Scientist: The target is a DUF7662 domain-containing protein from Actinomycetes, possibly just one domain of it: MGKYDGLRDYLAGLPAHVTAEALSFEAVEKLVGELPPSARRPSNFWANNSHTQAIAWRDAGWHVDSVRLDAGRVVFVRGTRGGTQAARKAAKAAAARAEVIGGDGTGG

The starting minibinder is: RREEYRKIVEEALDKVDENGELRLPRFEGYRFYVYPTGVLKLYFDENSPSLEYEAKSREELIDILTEILLDLDEQ

All structures and binding effects here are computed predictions, not laboratory measurements.

What happens in the first step, with F44Q and Y53K in the binder?

Colleague: The design ranks far worse than the start, which remains our reference. Binder F44 lay against target P42, S43 and N44, and binder Y53 against target L69. The variant has no reliable pose. Losing aromatic packing may be why, but neither replacement is isolated.

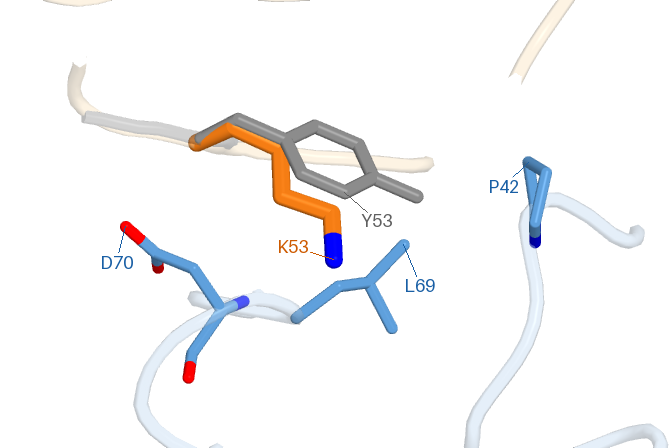
Y53K near target P42, L69 and D70, with the old side chain gray, the new one orange and target residues blue. In every panel, a dashed line is a polar contact in that particular model; the text counts only contacts that most of the models share.

Scientist: And F44Q with L51S?

Colleague: That pair is predicted to be very harmful. Binder L51, on the third strand, nestled against target P42, V67 and L69. The binder can no longer be placed with confidence, perhaps because small, polar serine covers that greasy patch poorly, though F44Q may contribute.

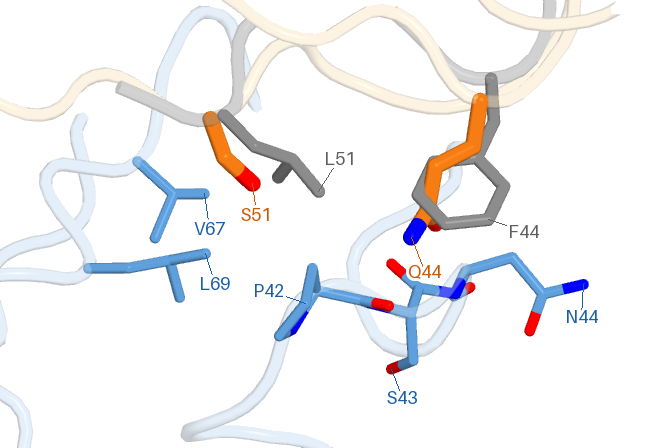
F44Q and L51S with target P42, S43, N44, V67 and L69.

Scientist: What about F44L with S50Y?

Colleague: It ranks worse. Binder S50 paired with target V67 through backbone hydrogen bonding, as neighboring strands do in a sheet. Leucine shrinks the loop side chain at 44 while tyrosine adds bulk to the strand, but the uncertain pose doesn't reveal which matters.

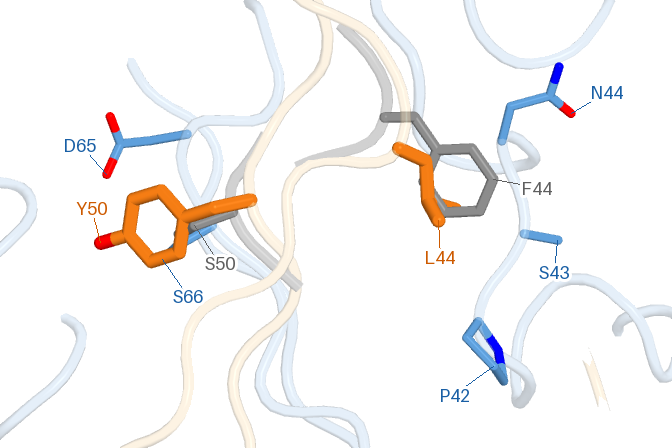
F44L and S50Y with target P42, S43, N44, D65 and S66.

Scientist: How does P49Y fare alone?

Colleague: The prediction is that it is harmful. Binder P49, just before the pairing strand, rested on target W46, V64 and D65. No dependable pose emerges with tyrosine, so proline's compact, rigid ring may suit this spot.

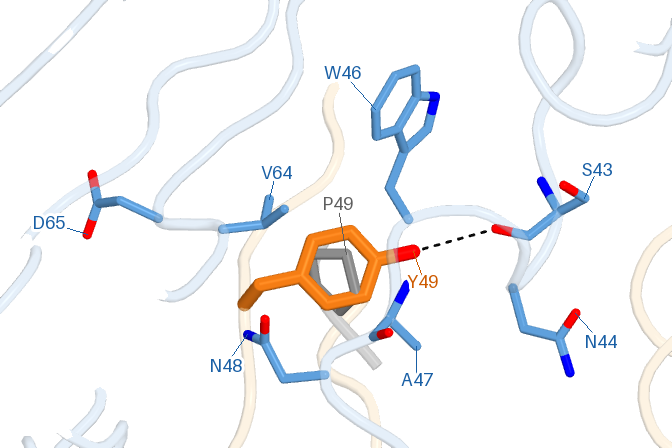
P49Y near target W46, V64 and D65.

Scientist: Next, S48T with L51P?

Colleague: Far worse is how it ranks, and its placement is unresolved. Binder S48 only grazed target A47 and R81. Proline at 51 removes leucine's reach into the hydrophobic patch and tends to distort strands, making it the likelier cause.

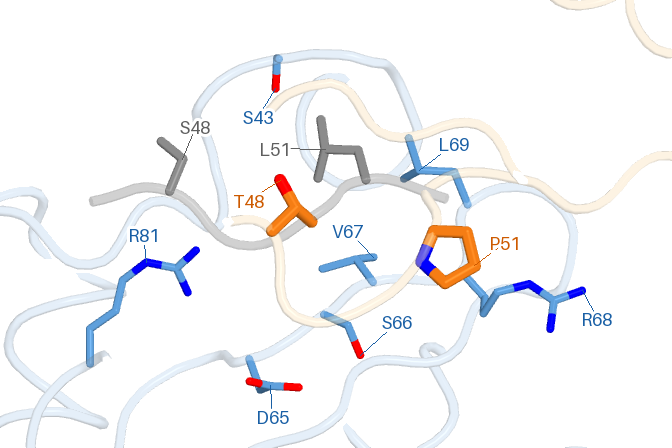
S48T and L51P with target V67, R68, L69 and R81.

Scientist: What do L51R and L72Q do?

Colleague: Together they rank far worse, with no trustworthy pose. Binder L72, in the second helix, hardly met target P42. Arginine at 51 would bring a charge to the nonpolar patch, a plausible problem, although L72Q could also unsettle the binder.

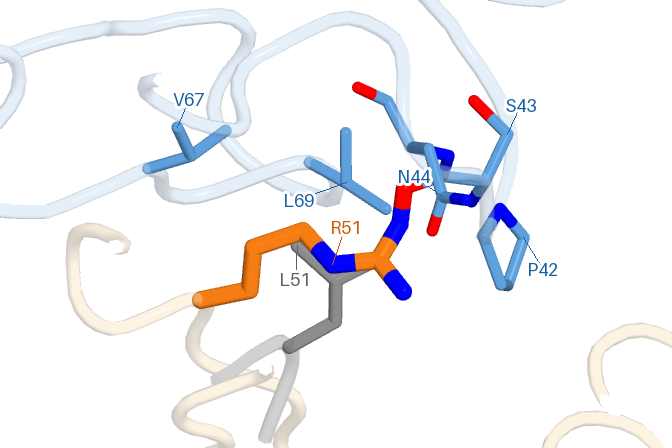
L51R near target P42, V67 and L69.

Scientist: And S48A with L72N?

Colleague: This step is predicted to be harmful. Both binder residues only brushed the target, so their contacts don't explain why the pose becomes uncertain.

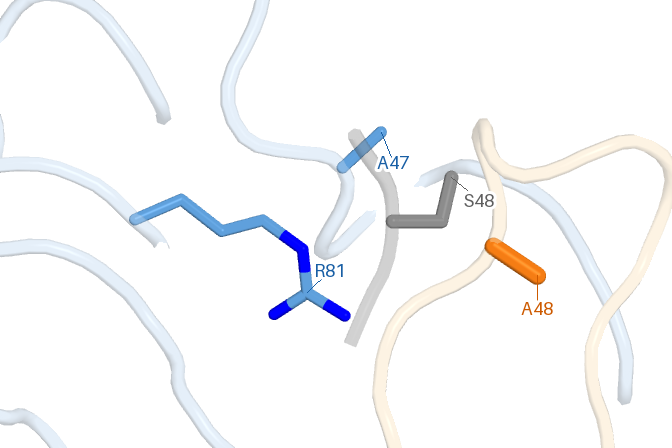
S48A near target A47 and R81.

Scientist: What about L51G by itself?

Colleague: It ranks far worse. Glycine has no side chain to offer target P42, V67 and L69, and no convincing pose remains. This isolates position 51 and suggests that leucine is an anchor, though glycine may also loosen the strand.

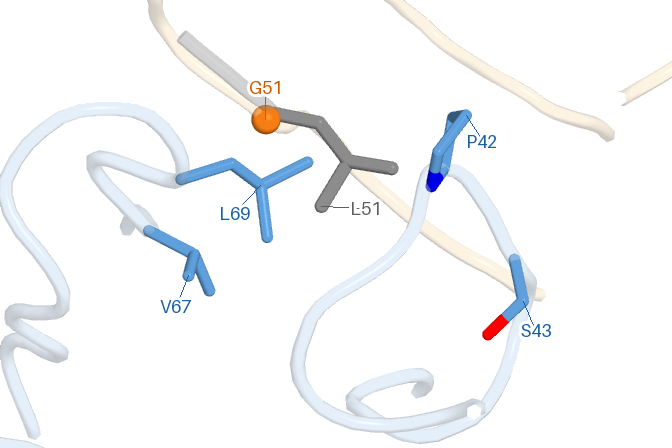
L51G with target P42, S43, V67 and L69.

Scientist: How about F44Y?

Colleague: The variant ranks worse, and its position on the target is unclear. Tyrosine adds only a hydroxyl, so extra length or polarity seems unwelcome where phenylalanine met target P42, S43 and N44. The start is still the reference.

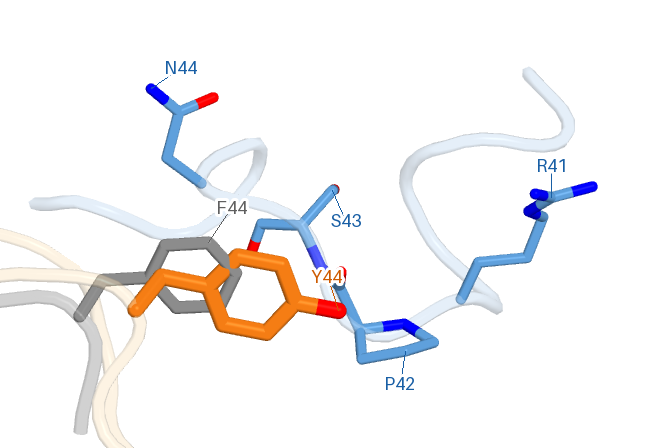
F44Y with target R41, P42, S43 and N44.

Scientist: What does D71Y do?

Colleague: It ranks far better and becomes the reference. Binder D71, in the second helix, formed a salt bridge with target R41 and touched P42. Tyrosine gives up the bridge and lies against both, probably because a broad ring suits arginine and proline surfaces. The pose shifts, and binder N47 gains packing and backbone hydrogen bonding with target N48.

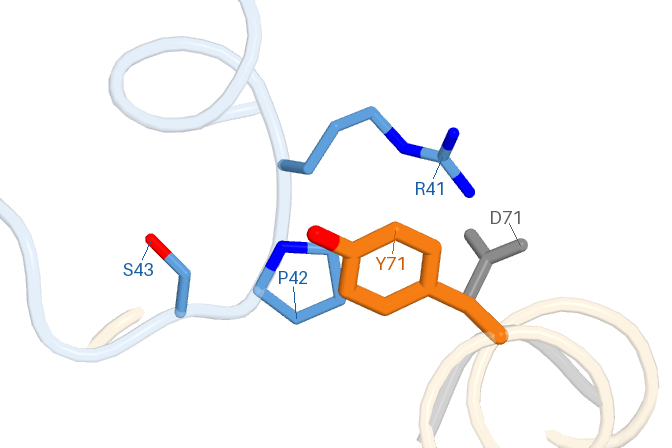
D71Y with target R41, P42 and S43.

Scientist: On that reference, what about A12G?

Colleague: It is predicted to be helpful, and is carried forward. Neither alanine nor glycine at this site in the first helix touches the target consistently. The pose moves, with binder Y53 gaining packing on target D70 and binder N47 losing its packing on target N48. Any benefit appears indirect.

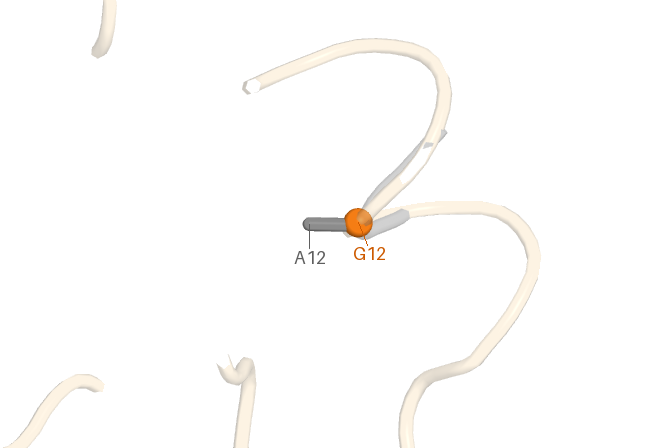
A12G, with no target residue close enough to draw.

Scientist: Now P49I with L51A?

Colleague: These rank far worse, leaving the pose in doubt. Binder P49 was touching target W46, A47, V64 and D65, while L51 covered P42, V67 and L69. Alanine is nonpolar but probably too short to stand in for leucine, although P49I may share responsibility.

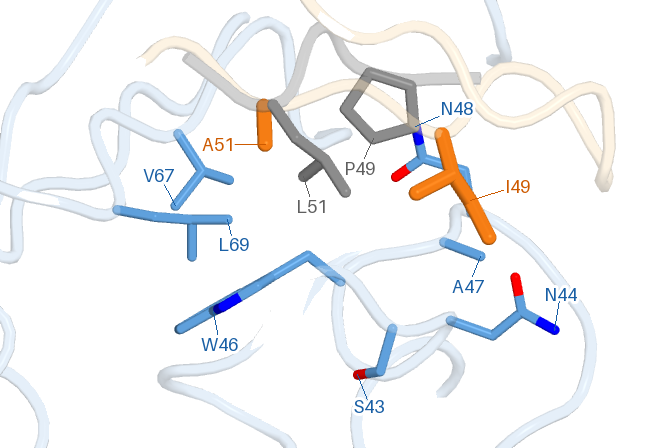
P49I and L51A with target W46, A47, V67 and L69.

Scientist: And S50A?

Colleague: That ranks worse. Alanine keeps serine's backbone hydrogen bonds to target D65 and V67 and adds packing on target S66, in a shifted pose. These contacts don't account for the decline.

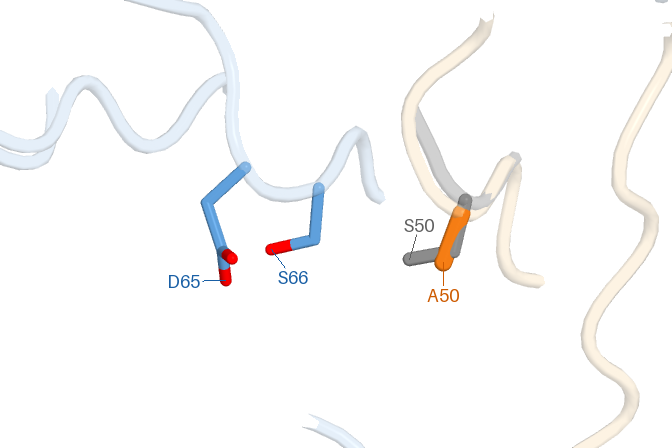
S50A beside target D65 and S66.

Scientist: What comes of Y53P with K56R?

Colleague: The predicted effect is very harmful, and the pose is unreliable. Binder Y53 leaned on target L69 and D70, whereas binder K56, in a loop, had no lasting contact. Proline is the likelier cause, since it removes the aromatic ring and could disrupt the pairing strand.

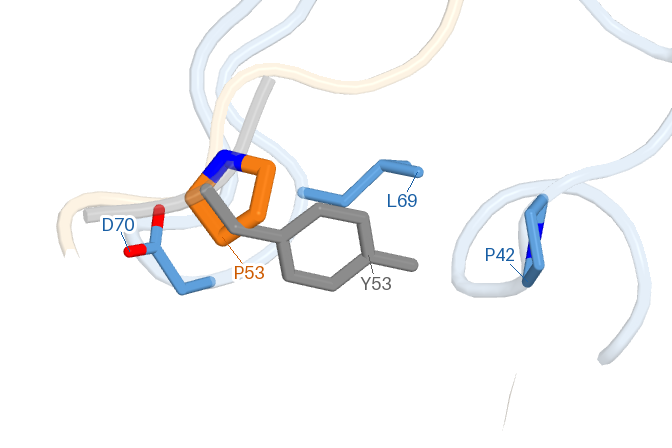
Y53P near target P42, L69 and D70.

Scientist: How does I68Y turn out?

Colleague: It ranks far worse. Tyrosine touches target P42, as isoleucine did from the second helix, but binder F44 and L51 lose P42, and L51 also loses target L69. Binder E67 gains a salt bridge with target R41 and contact with P42, while binder E54 approaches the like-charged target D70. The larger ring seems to crowd out neighboring packing.

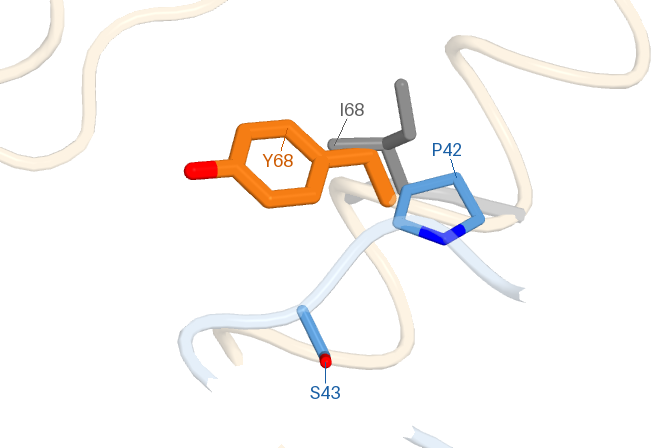
I68Y near target P42 and S43.

Scientist: What about S50A with Y71D?

Colleague: The combination ranks worse. Binder A50 retains the backbone pairing. Aspartate at 71 restores the salt bridge to target R41 and still touches P42, but loses tyrosine's contact with target S43. In the shifted pose, binder L72 packs against target P42 and binder Q75 hydrogen bonds to its backbone. S50A already ranks worse alone, so the reversal's share is unclear.

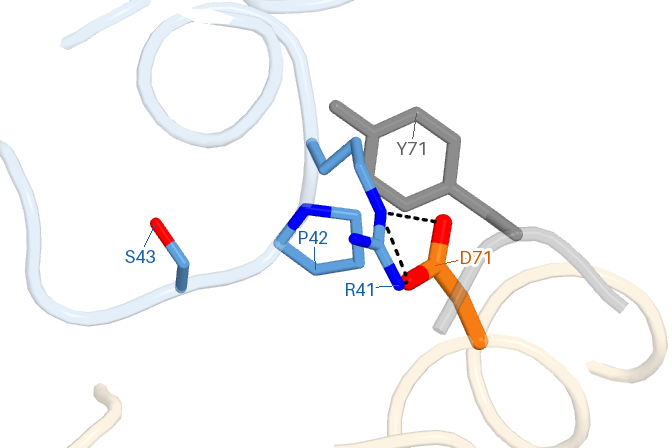
Y71D with target R41, P42 and S43.

Scientist: And F44L with E54Q?

Colleague: This pair ranks better and becomes the reference, with a shift in pose. Binder L44 keeps contact with target S43 and N44 but lets go of P42. Binder Q54 keeps the hydrogen bond to the backbone of target D70, while losing both glutamate's salt bridge to target R68 and its closeness to the like-charged target E99. Relief of that repulsion may help, but neither replacement can be credited alone. F44L also appeared in a step that ranked worse, with a different partner and reference.

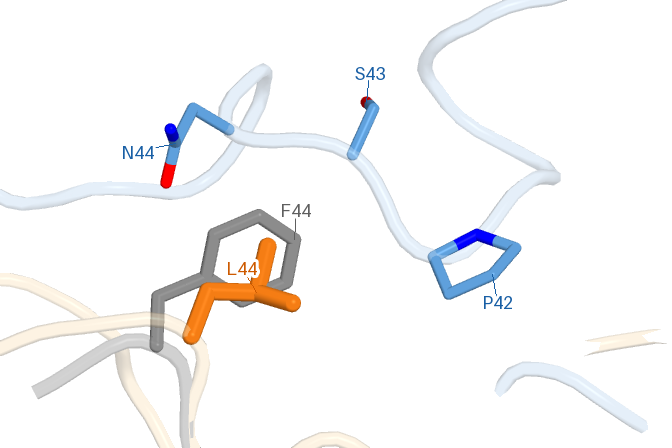
F44L with target P42, S43 and N44.

Scientist: Which design is best overall?

Colleague: That last one, carrying A12G, F44L, E54Q and D71Y. It ranks far better than the start, and its predicted interface is confident: RREEYRKIVEEGLDKVDENGELRLPRFEGYRFYVYPTGVLKLYLDENSPSLEYQAKSREELIDILTEILLYLDEQ

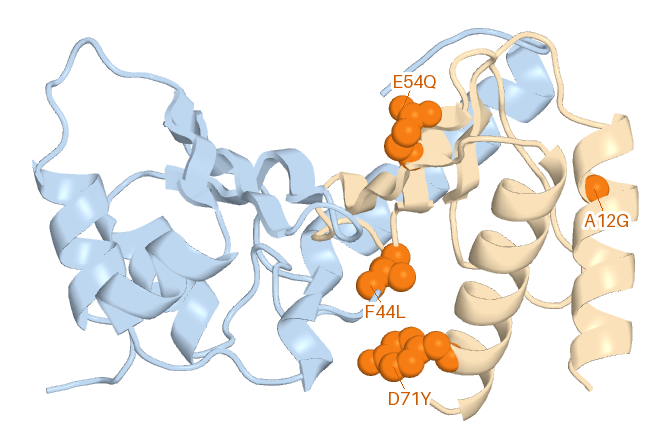
The final complex, with the target pale blue, the binder pale orange and side chains that differ from the start as orange spheres.

Scientist: So what does this target want from a binder?

Colleague: The predictions favor a strand that pairs with the target's, through the backbone of binder S50 and E52 against target D65, V67 and L69. Leucine at binder 51 covers target P42, V67 and L69, and every variant replacing it ranks far worse. On either side, they favor keeping binder P49 against target W46, V64 and D65, and aromatic Y53 against target L69 and D70.

Around target R41 to N44, they favor tyrosine over aspartate at binder 71, isoleucine over bulkier tyrosine at 68, and a nonpolar side chain, phenylalanine or leucine, at 44. Neutral glutamine at 54 is supported only alongside L44, and glycine at 12 seems to help indirectly.

They argue against proline within the pairing strand, small or polar residues at 51, and replacing serine at 50. A salt bridge is no guarantee either, since the best design gives up those to target R41 and R68.